Engineer: The target is a Nostoc protein annotated as an Rpn family recombination-promoting nuclease/putative transposase, possibly just one domain of it.

Target sequence: MIDHDRLFKELLSTFFIEFLDLFLPQVVSQIDRNSIQFLPQEVFTDVTSGEKKEIDLLAQCRFQQQDTCFLIHVENQSYTETAFAKRMFKYFGRLHEKYDLAIYPVVIFSFDEPKRPEPQNYRVTFGDFKVLEFQFAAIQLNRLNWRDFLTQPNPVAAALMAKMNI

The starting design is an 86-residue minibinder: DDDDEREELRRRLRELLDSPSDSFDDFRDAFRRILDRAFDRPFRRVAGAGFERFLSMLPGMSDDQRAIAFRFFALIAFPDDFLDDQ

Folding the sequences together gives this model.
């Protein structure tokens, strides 16, 4: 049985610079491209359910002309999940605790339906008091216009167009 | 007729996934035949355009890059139940 999620991860890691150029040019403009190192897959146990969750892709990068490192965390989400934003925050907390580095959190929503906008943040408030506002970059493929990607000289664009809005 | 072509594509896809660098031309030909026959017109147009664009970039890729991209293209362009049908 072919693991769709594993092949998605392999595409992104193989063409990681092309992925960043396409969707996160503001990130790629700040990194030393030769410093990118992929870290081992982390497995976290969900305390509530006891389920083990494996993160998809974790890259360590260095800022241009600096010794400071940060992480880029990418998830491929191929199905809807009501509490997905909370899970991204839980991953952020565990990764930040383990590595003590800044983390750029990214999700690719790769499901065909529904096409409604997915949440890009997780918030915790107490009345007017904003306790937490956690944001992540979201690339929701089924809301992108494939025509905007047709002329891109980018293999990630070519590969992902079939998941975009037709 | 269509059942025979779908079974051939599954076999070609399995070959590509097992031995990617040896099967590029065979997969390309099978993929084009399936696009021409199996998918509705809007999907065929988009997946076909993406695939032709990808083919134009092949000279700049290593064999390992080509293999990963072809395998991903096969899975993302075809319905999961087509690939999971044993």
């Amino acid at each position: 049985m072919i693991d769709h999620d594993r092949l998605f991860k392999e595409l992104l890691s193989t063409f990681f610079i092309e992925f960043l150029d396409l969707f996160l040019p503001q990130v790629v403009s700040q990194i030393d491209r030769n410093s990118i190192q992929f870290l081992p897959q982390e497995v976290f146990t969900d305390v509530t359910s006891g389920e083990k969750k494996e993160i998809d892709l974790l890259a360590q990068c260095r800022f241009q002309q600096q010794d400071t490192c940060f992480l880029i965390h990418v998830e491929n989400q191929s199905y809807t999940e009501t509490a997905f934003a909370k899970r991204m925050f839980k991953y952020f907390g565990r990764l930040h605790e383990k590595y003590d580095l800044a983390i750029y959190p990214v999700v690719i929503f790769s499901f065909d339906e529904p096409k409604r906008p997915e949440p890009q943040n997780y918030r915790v408030t107490f009345g007017d008091f904003k306790v937490l506002e956690f944001q992540f970059a979201a690339i929701q493929l089924n809301r992108l216009n494939w025509r905007d990607f047709l002329t891109q000289p980018n293999p990630v664009a070519a590969a992902l167009m079939a998941k975009m809005n037709i | 007729d269509d059942d025979d072509e779908r079974e051939e594509l599954r076999r070609r896809l399995r070959e590509l996934l097992d031995s990617p660098s040896d099967s590029f031309d065979d997969f390309r030909d099978a993929f084009r035949r399936i696009l021409d026959r199996a998918f509705d017109r809007p999907f065929r147009r988009v997946a076909g355009a993406g695939f032709e664009r990808f083919l134009s970039m092949l000279p700049g890729m290593s064999d390992d890059q080509r293999a990963i991209a072809f395998r991903f293209f096969a899975l993302i362009a075809f319905p999961d139940d087509f690939l999971d049908d044993q």

Where does it sit?

Analyst: Mainly its helices 3 and 4 cover a largely hydrophobic site, formed by the target's N-terminal stretch, including Leu7, Phe8, Leu11 and Phe15, and its segment from Trp146 to Ile166. All structures and binding effects here are model predictions, not experimental findings.

Engineer: Each mutant is built on the running best and compared with it, beginning with the starting design. What does Ala49→Ser + Leu75→Glu do?

Analyst: Ala49, in helix 3, grazes the target's Trp146, Leu150 and Met161, while Leu75, in helix 4, rests on its His4 and Leu7. The mutant is predicted to bind more weakly and has no reliable pose. Both replacements bring polar groups to hydrophobic surfaces, so either could be responsible.

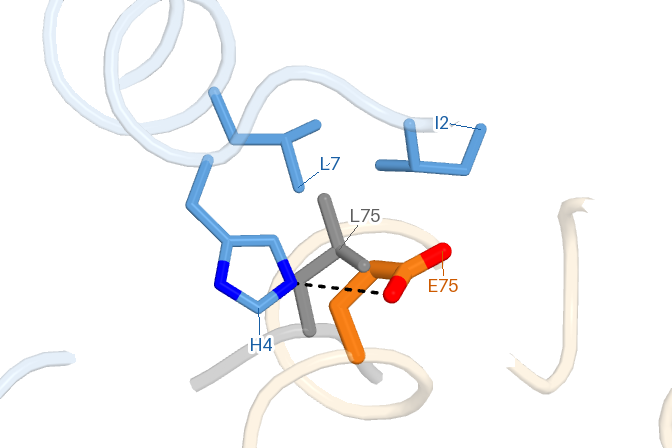
Leu75→Glu beside target Ile2, His4 and Leu7, with the old side chain gray, the new one orange and target residues blue. Throughout, dashed lines are the polar contacts of just the one model drawn; the text counts only contacts that most of the models share.

Engineer: What about Phe72→Tyr?

Analyst: Phe72, in helix 4, lies against the target's Leu7, Phe8, Leu11, Ala159 and Leu160. The replacement is predicted to be advantageous, and this becomes the running best. Tyrosine retains Phe8, Leu11 and Ala159, and the binder's Gln86 now meets target Met1. The ring presumably preserves the core packing, but the contacts don't explain the gain.

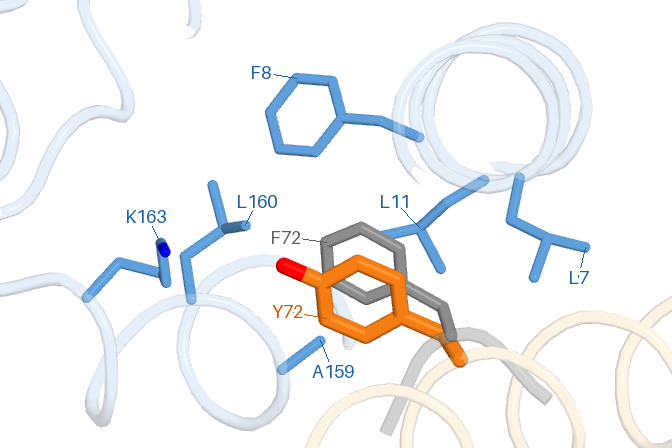
Phe72→Tyr among target Leu7, Phe8, Leu11, Ala159 and Leu160.

Engineer: How does Ala47→Val + Gln65→Ile fare?

Analyst: Ala47, in helix 3, brushes target Ala162, and Gln65, in helix 4, leans on target Thr14 and Phe15. The pair is predicted to be severely damaging, leaving no trustworthy pose. Both new side chains branch near the backbone and may fit these helical positions poorly, though their effects can't be separated.

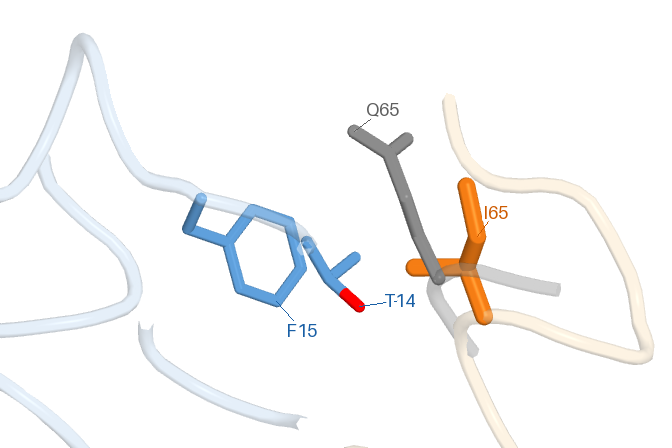
Gln65→Ile beside target Thr14 and Phe15.

Engineer: And Tyr72→Asn?

Analyst: Tyr72 covers the target's Phe8, Leu11 and Ala159. This mutant underperforms badly in silico and cannot be placed with confidence. A short, polar amide probably leaves unfilled the hydrophobic space that either aromatic ring occupies.

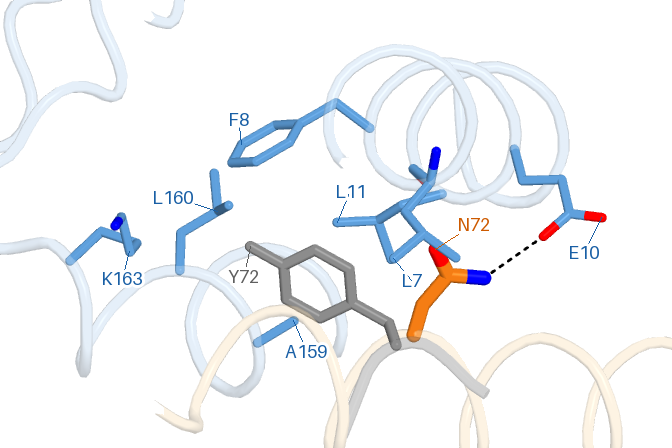
Tyr72→Asn with target Phe8, Leu11, Ala159 and their neighbours.

Engineer: What happens with Gly50→Lys + Ile76→Leu?

Analyst: Gly50, in helix 3, has marginal contact with target Ala158 and Met161, as Ile76, in helix 4, does with target Ala159. The combination is predicted to be tolerated, with little change, so the running best stands. The pose shifts: Lys50 hydrogen-bonds to the backbone of target Ala162, and Leu76 meets target Leu160 and Lys163. The binder's helix 1 adds contacts while its Phe43 and Val46 lose some, so gains may offset losses.

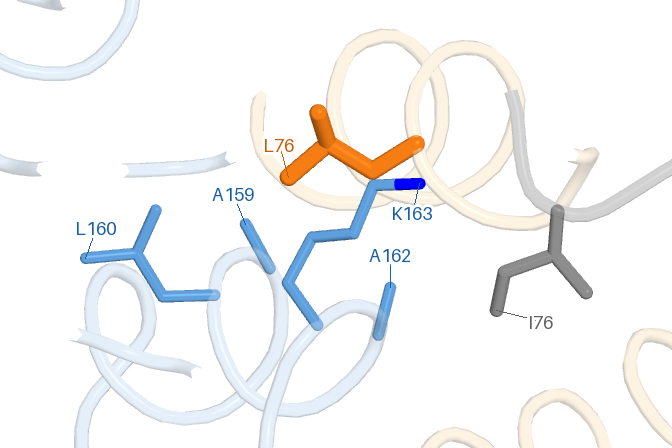
Ile76→Leu near target Ala159, Leu160, Ala162 and Lys163, with the old binder laid onto the new pose.

Engineer: What of Gly50→Gln + Tyr72→Trp?

Analyst: Gly50 skims target Ala158 and Met161, and Tyr72 sits on target Phe8, Leu11 and Ala159. Predicted binding is much weaker, with no dependable pose. Tryptophan's double ring may be too bulky here, but the glutamine could also contribute.

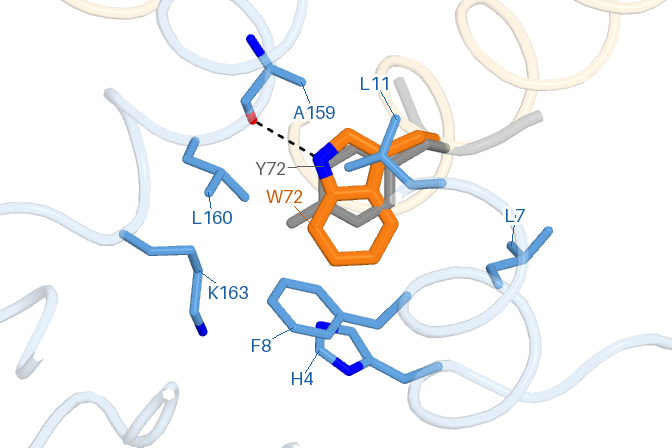
Tyr72→Trp among target Leu7, Phe8, Leu11, Ala159 and Leu160.

Engineer: How about Gln65→Phe + Gln86→Met?

Analyst: Gln65 rests against target Thr14 and Phe15, and Gln86, ending the binder's tail, against target Met1. Together the replacements are predicted to be highly damaging, and no convincing pose emerges. A rigid ring might crowd position 65, although neither replacement is isolated.

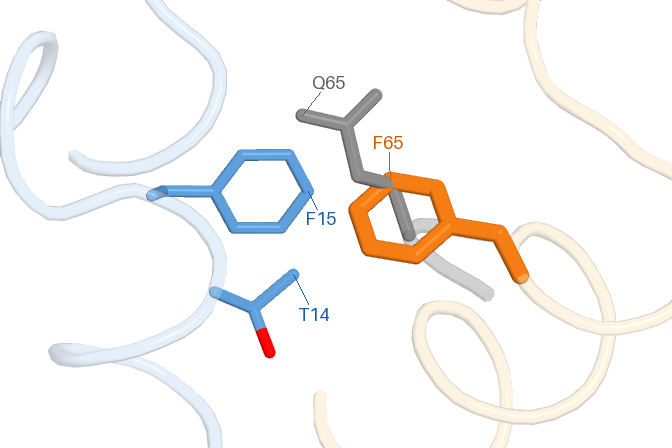
Gln65→Phe next to target Thr14 and Phe15.

Engineer: What does Asp85→Asn do?

Analyst: Asp85, also in the tail, only grazes target Met1. The change is predicted to be tolerated, and the running best stays. Asn85 has no lasting target contact, and the binder's Gln86 lets go of Met1, suggesting that neither this charge nor that contact matters much.

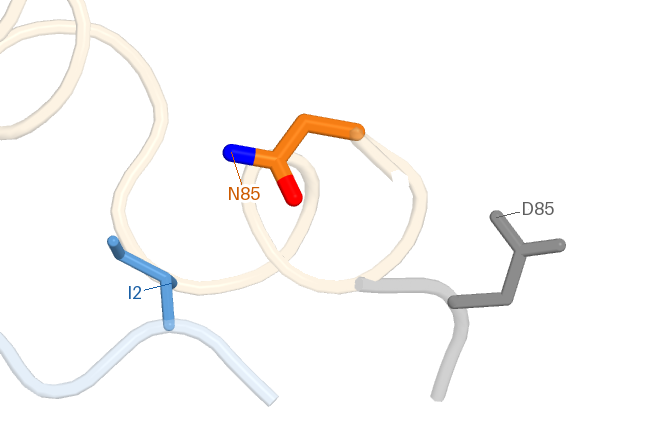
Asp85→Asn near target Ile2, with the old binder laid onto the new pose.

Engineer: And Phe54→Asp?

Analyst: Phe54, in helix 3, lightly touches target Pro155 and Ala158. The mutant is predicted to bind far more weakly and lacks a credible pose. Such light contact hardly explains that. The ring may support the binder's own fold, or a charge may be costly so near the hydrophobic interface.

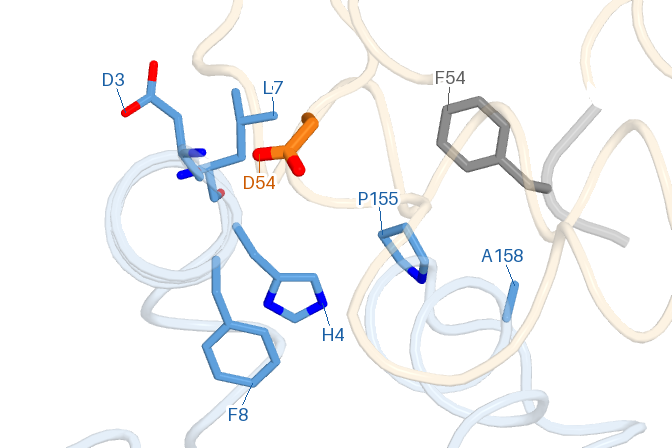
Phe54→Asp near target Pro155 and Ala158, with the mutant laid onto the earlier design's pose.

Engineer: What about Gln65→Asn?

Analyst: Gln65 lies along target Thr14 and Phe15. Its replacement underperforms sharply in silico, with no reliable placement. Asparagine keeps the amide but is one carbon shorter and less comfortable in a helix, so reach or helix stability may matter.

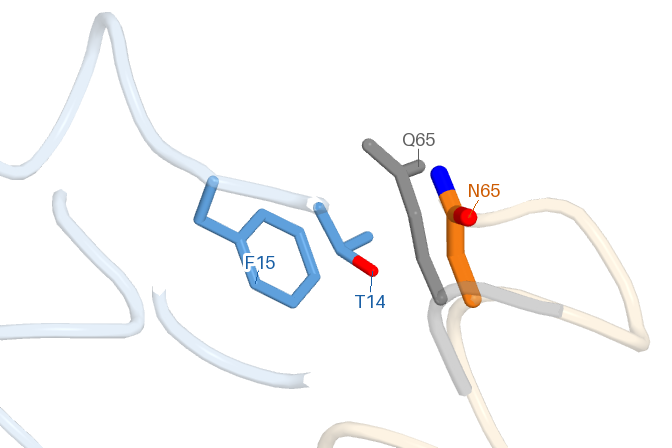
Gln65→Asn alongside target Thr14 and Phe15.

Engineer: How does Gln65→Lys + Tyr72→Asp come out?

Analyst: Gln65 contacts target Thr14 and Phe15, and Tyr72 target Phe8, Leu11 and Ala159. This pair is predicted to be very damaging. Lys65 keeps the same partners, but Asp72 moves to target Leu7 and the like-charged Glu10. The binder's Ile76 takes over Phe8 and Leu11, while its Ile68, Arg71 and Leu75 lose contacts. Ring loss and repulsion are plausible causes, without clearing the lysine.

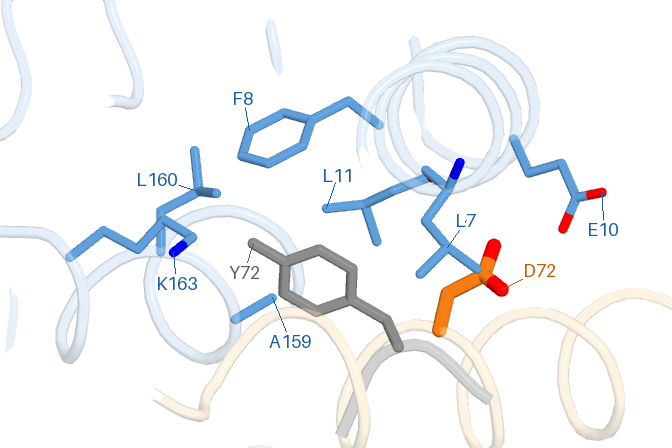
Tyr72→Asp with target Leu7, Phe8, Glu10, Leu11 and Ala159.

Engineer: What happens with Arg53→His?

Analyst: Arg53, in helix 3, hydrogen-bonds to the backbone of target Thr151 and Gln152 and lies against Thr151 and Ala158. The mutant underperforms by a wide margin in silico. Histidine bonds to the target backbone at Phe149, Leu150 and Gln152, but the binder's Phe43 and Val46 lose packing, and its Arg71 loses a salt bridge to target Glu10. Arginine's length and charge probably suit this loop better.

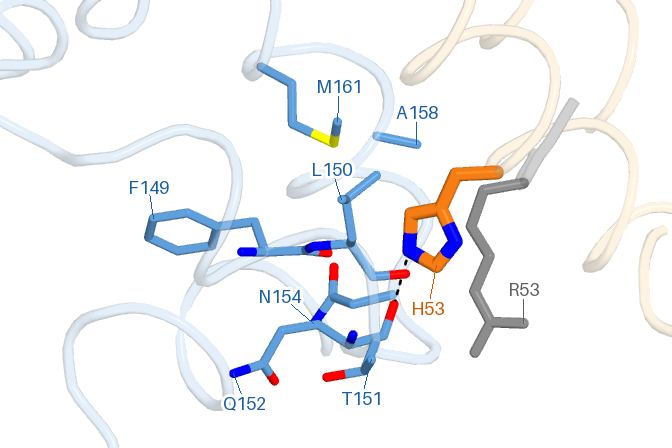
Arg53→His beside target Phe149, Leu150, Thr151, Gln152 and Ala158.

Engineer: And Pro42→His + Phe43→Tyr?

Analyst: Both are in helix 3, where Pro42 brushes target Ile166 and Phe43 rests on target Ala162 and Ile166. The mutant is predicted to bind more weakly. His42 grazes target Trp146 and Met164, while Tyr43 instead hydrogen-bonds to target Asp112. That bond may not repay the lost hydrophobic packing, though removing the proline could matter too.

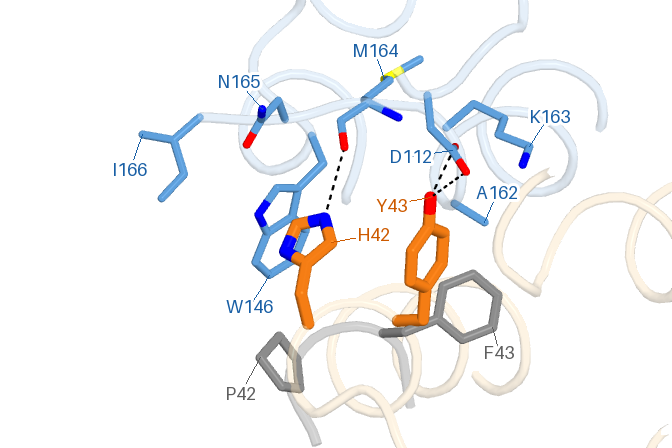
Pro42→His + Phe43→Tyr near target Asp112, Trp146, Ala162, Met164 and Ile166.

Engineer: What of Phe82→Ile + Leu83→Gly?

Analyst: Neither of these tail residues has a persistent target contact. The mutant outperforms the running best in silico and takes its place. Both new residues skim target Met1 and Ile2. The binder's Arg45 gains target Trp146 and its Ile76 gains target Ala162, although the Arg71 salt bridge goes. A less bulky, more flexible tail may settle more easily, but neither replacement can be credited alone.

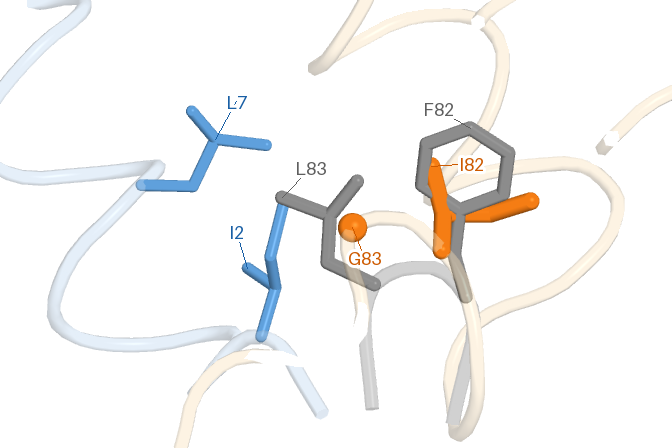
Phe82→Ile + Leu83→Gly near target Ile2 and Leu7.

Engineer: How does Phe54→Ser + Asp84→Arg fare?

Analyst: Phe54 just reaches target Ala158, and Asp84, in the tail, just reaches target Met1 and Ile2. The predicted damage is large, and no firm pose remains. Like aspartate at 54, serine removes the ring, which fits a structural role for it, but the charge reversal at 84 may share the blame.

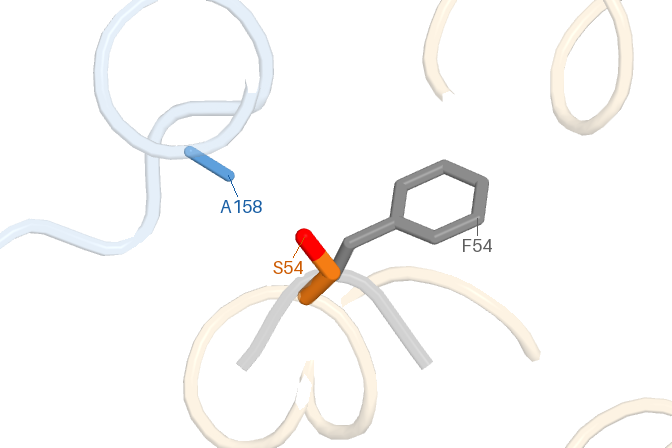
Phe54→Ser beside target Ala158.

Engineer: What about Ile82→Val + Gln86→Leu?

Analyst: Ile82 brushes target Met1 and Ile2, and Gln86 brushes Met1. This mutant is predicted to bind more tightly and becomes the running best. Val82 has no stable target contact, Leu86 grazes target Asp3, and the binder's Arg71 loses contact with target Ile2. These contacts don't account for the improvement.

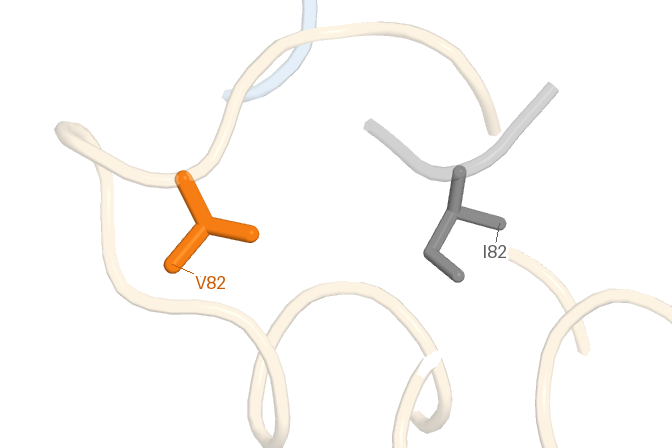
Ile82→Val with the old binder laid onto the new pose and no target residue close enough to draw.

Engineer: And Gln65→Glu?

Analyst: Gln65 still leans on target Thr14 and Phe15. The replacement is predicted to be strongly damaging. Glutamate keeps both partners, and the binder's Tyr72 adds target Leu7, so the contacts don't explain the loss. With shape nearly unchanged, the likely cost is a partly buried charge or the missing amide hydrogen-bond donor.

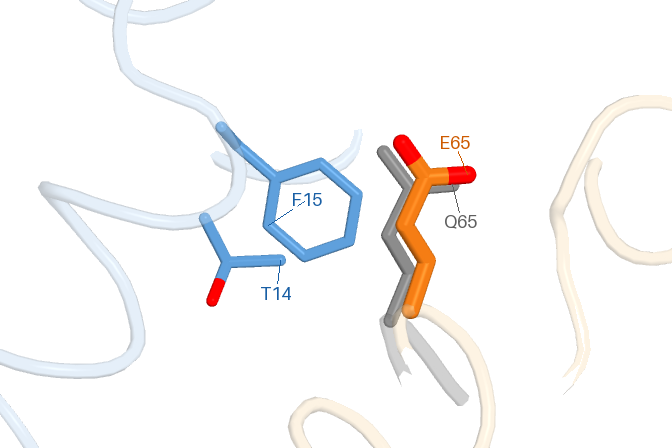
Gln65→Glu against target Thr14 and Phe15.

Engineer: Which design is best overall?

Analyst: Relative to the start, it carries Phe72→Tyr + Phe82→Val + Leu83→Gly + Gln86→Leu. It is predicted to bind far more tightly, with a confidently modelled interface.

Final sequence: DDDDEREELRRRLRELLDSPSDSFDDFRDAFRRILDRAFDRPFRRVAGAGFERFLSMLPGMSDDQRAIAFRYFALIAFPDDVGDDL

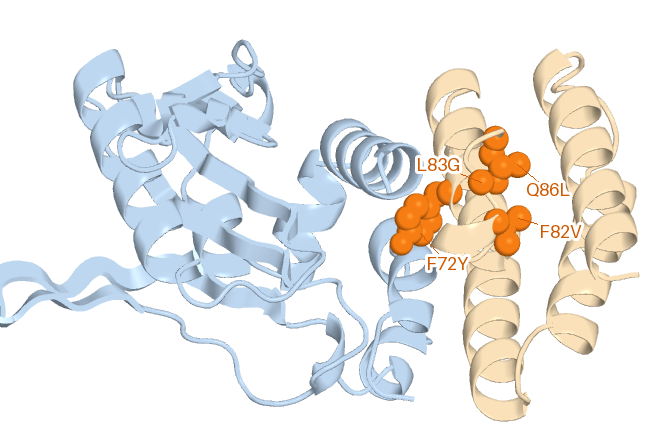
The whole final complex, with the target pale blue, the binder pale orange and side chains that differ from the start as orange spheres.

Engineer: So what does this target want from a binder?

Analyst: The predictions favor hydrophobic packing from two helices, with precise polar residues at the edges. In the binder's helix 4, that means an aromatic ring at 72, preferably tyrosine, over target Phe8, Leu11 and Ala159, flanked by Ile68, Phe73 and Leu75. Position 65 favors glutamine against target Thr14 and Phe15, since even asparagine and glutamate are predicted to be very damaging.

In helix 3, they favor Arg53 bonding to the target backbone from Leu150 to Gln152, hydrophobic Phe43 and Val46 facing the target's Ala162 and Trp146 respectively, and Phe54 kept despite its slight contact. The binder's Met57 and Met61 cover target Pro155, though neither is varied here. The tail has more latitude, and both favorable pairs there reduce the bulk at 82.

The predictions argue against small polar or acidic residues at 54 and 72, histidine at 53 and, less certainly because they come in pairs, tryptophan at 72, glutamate at 75 and tyrosine at 43.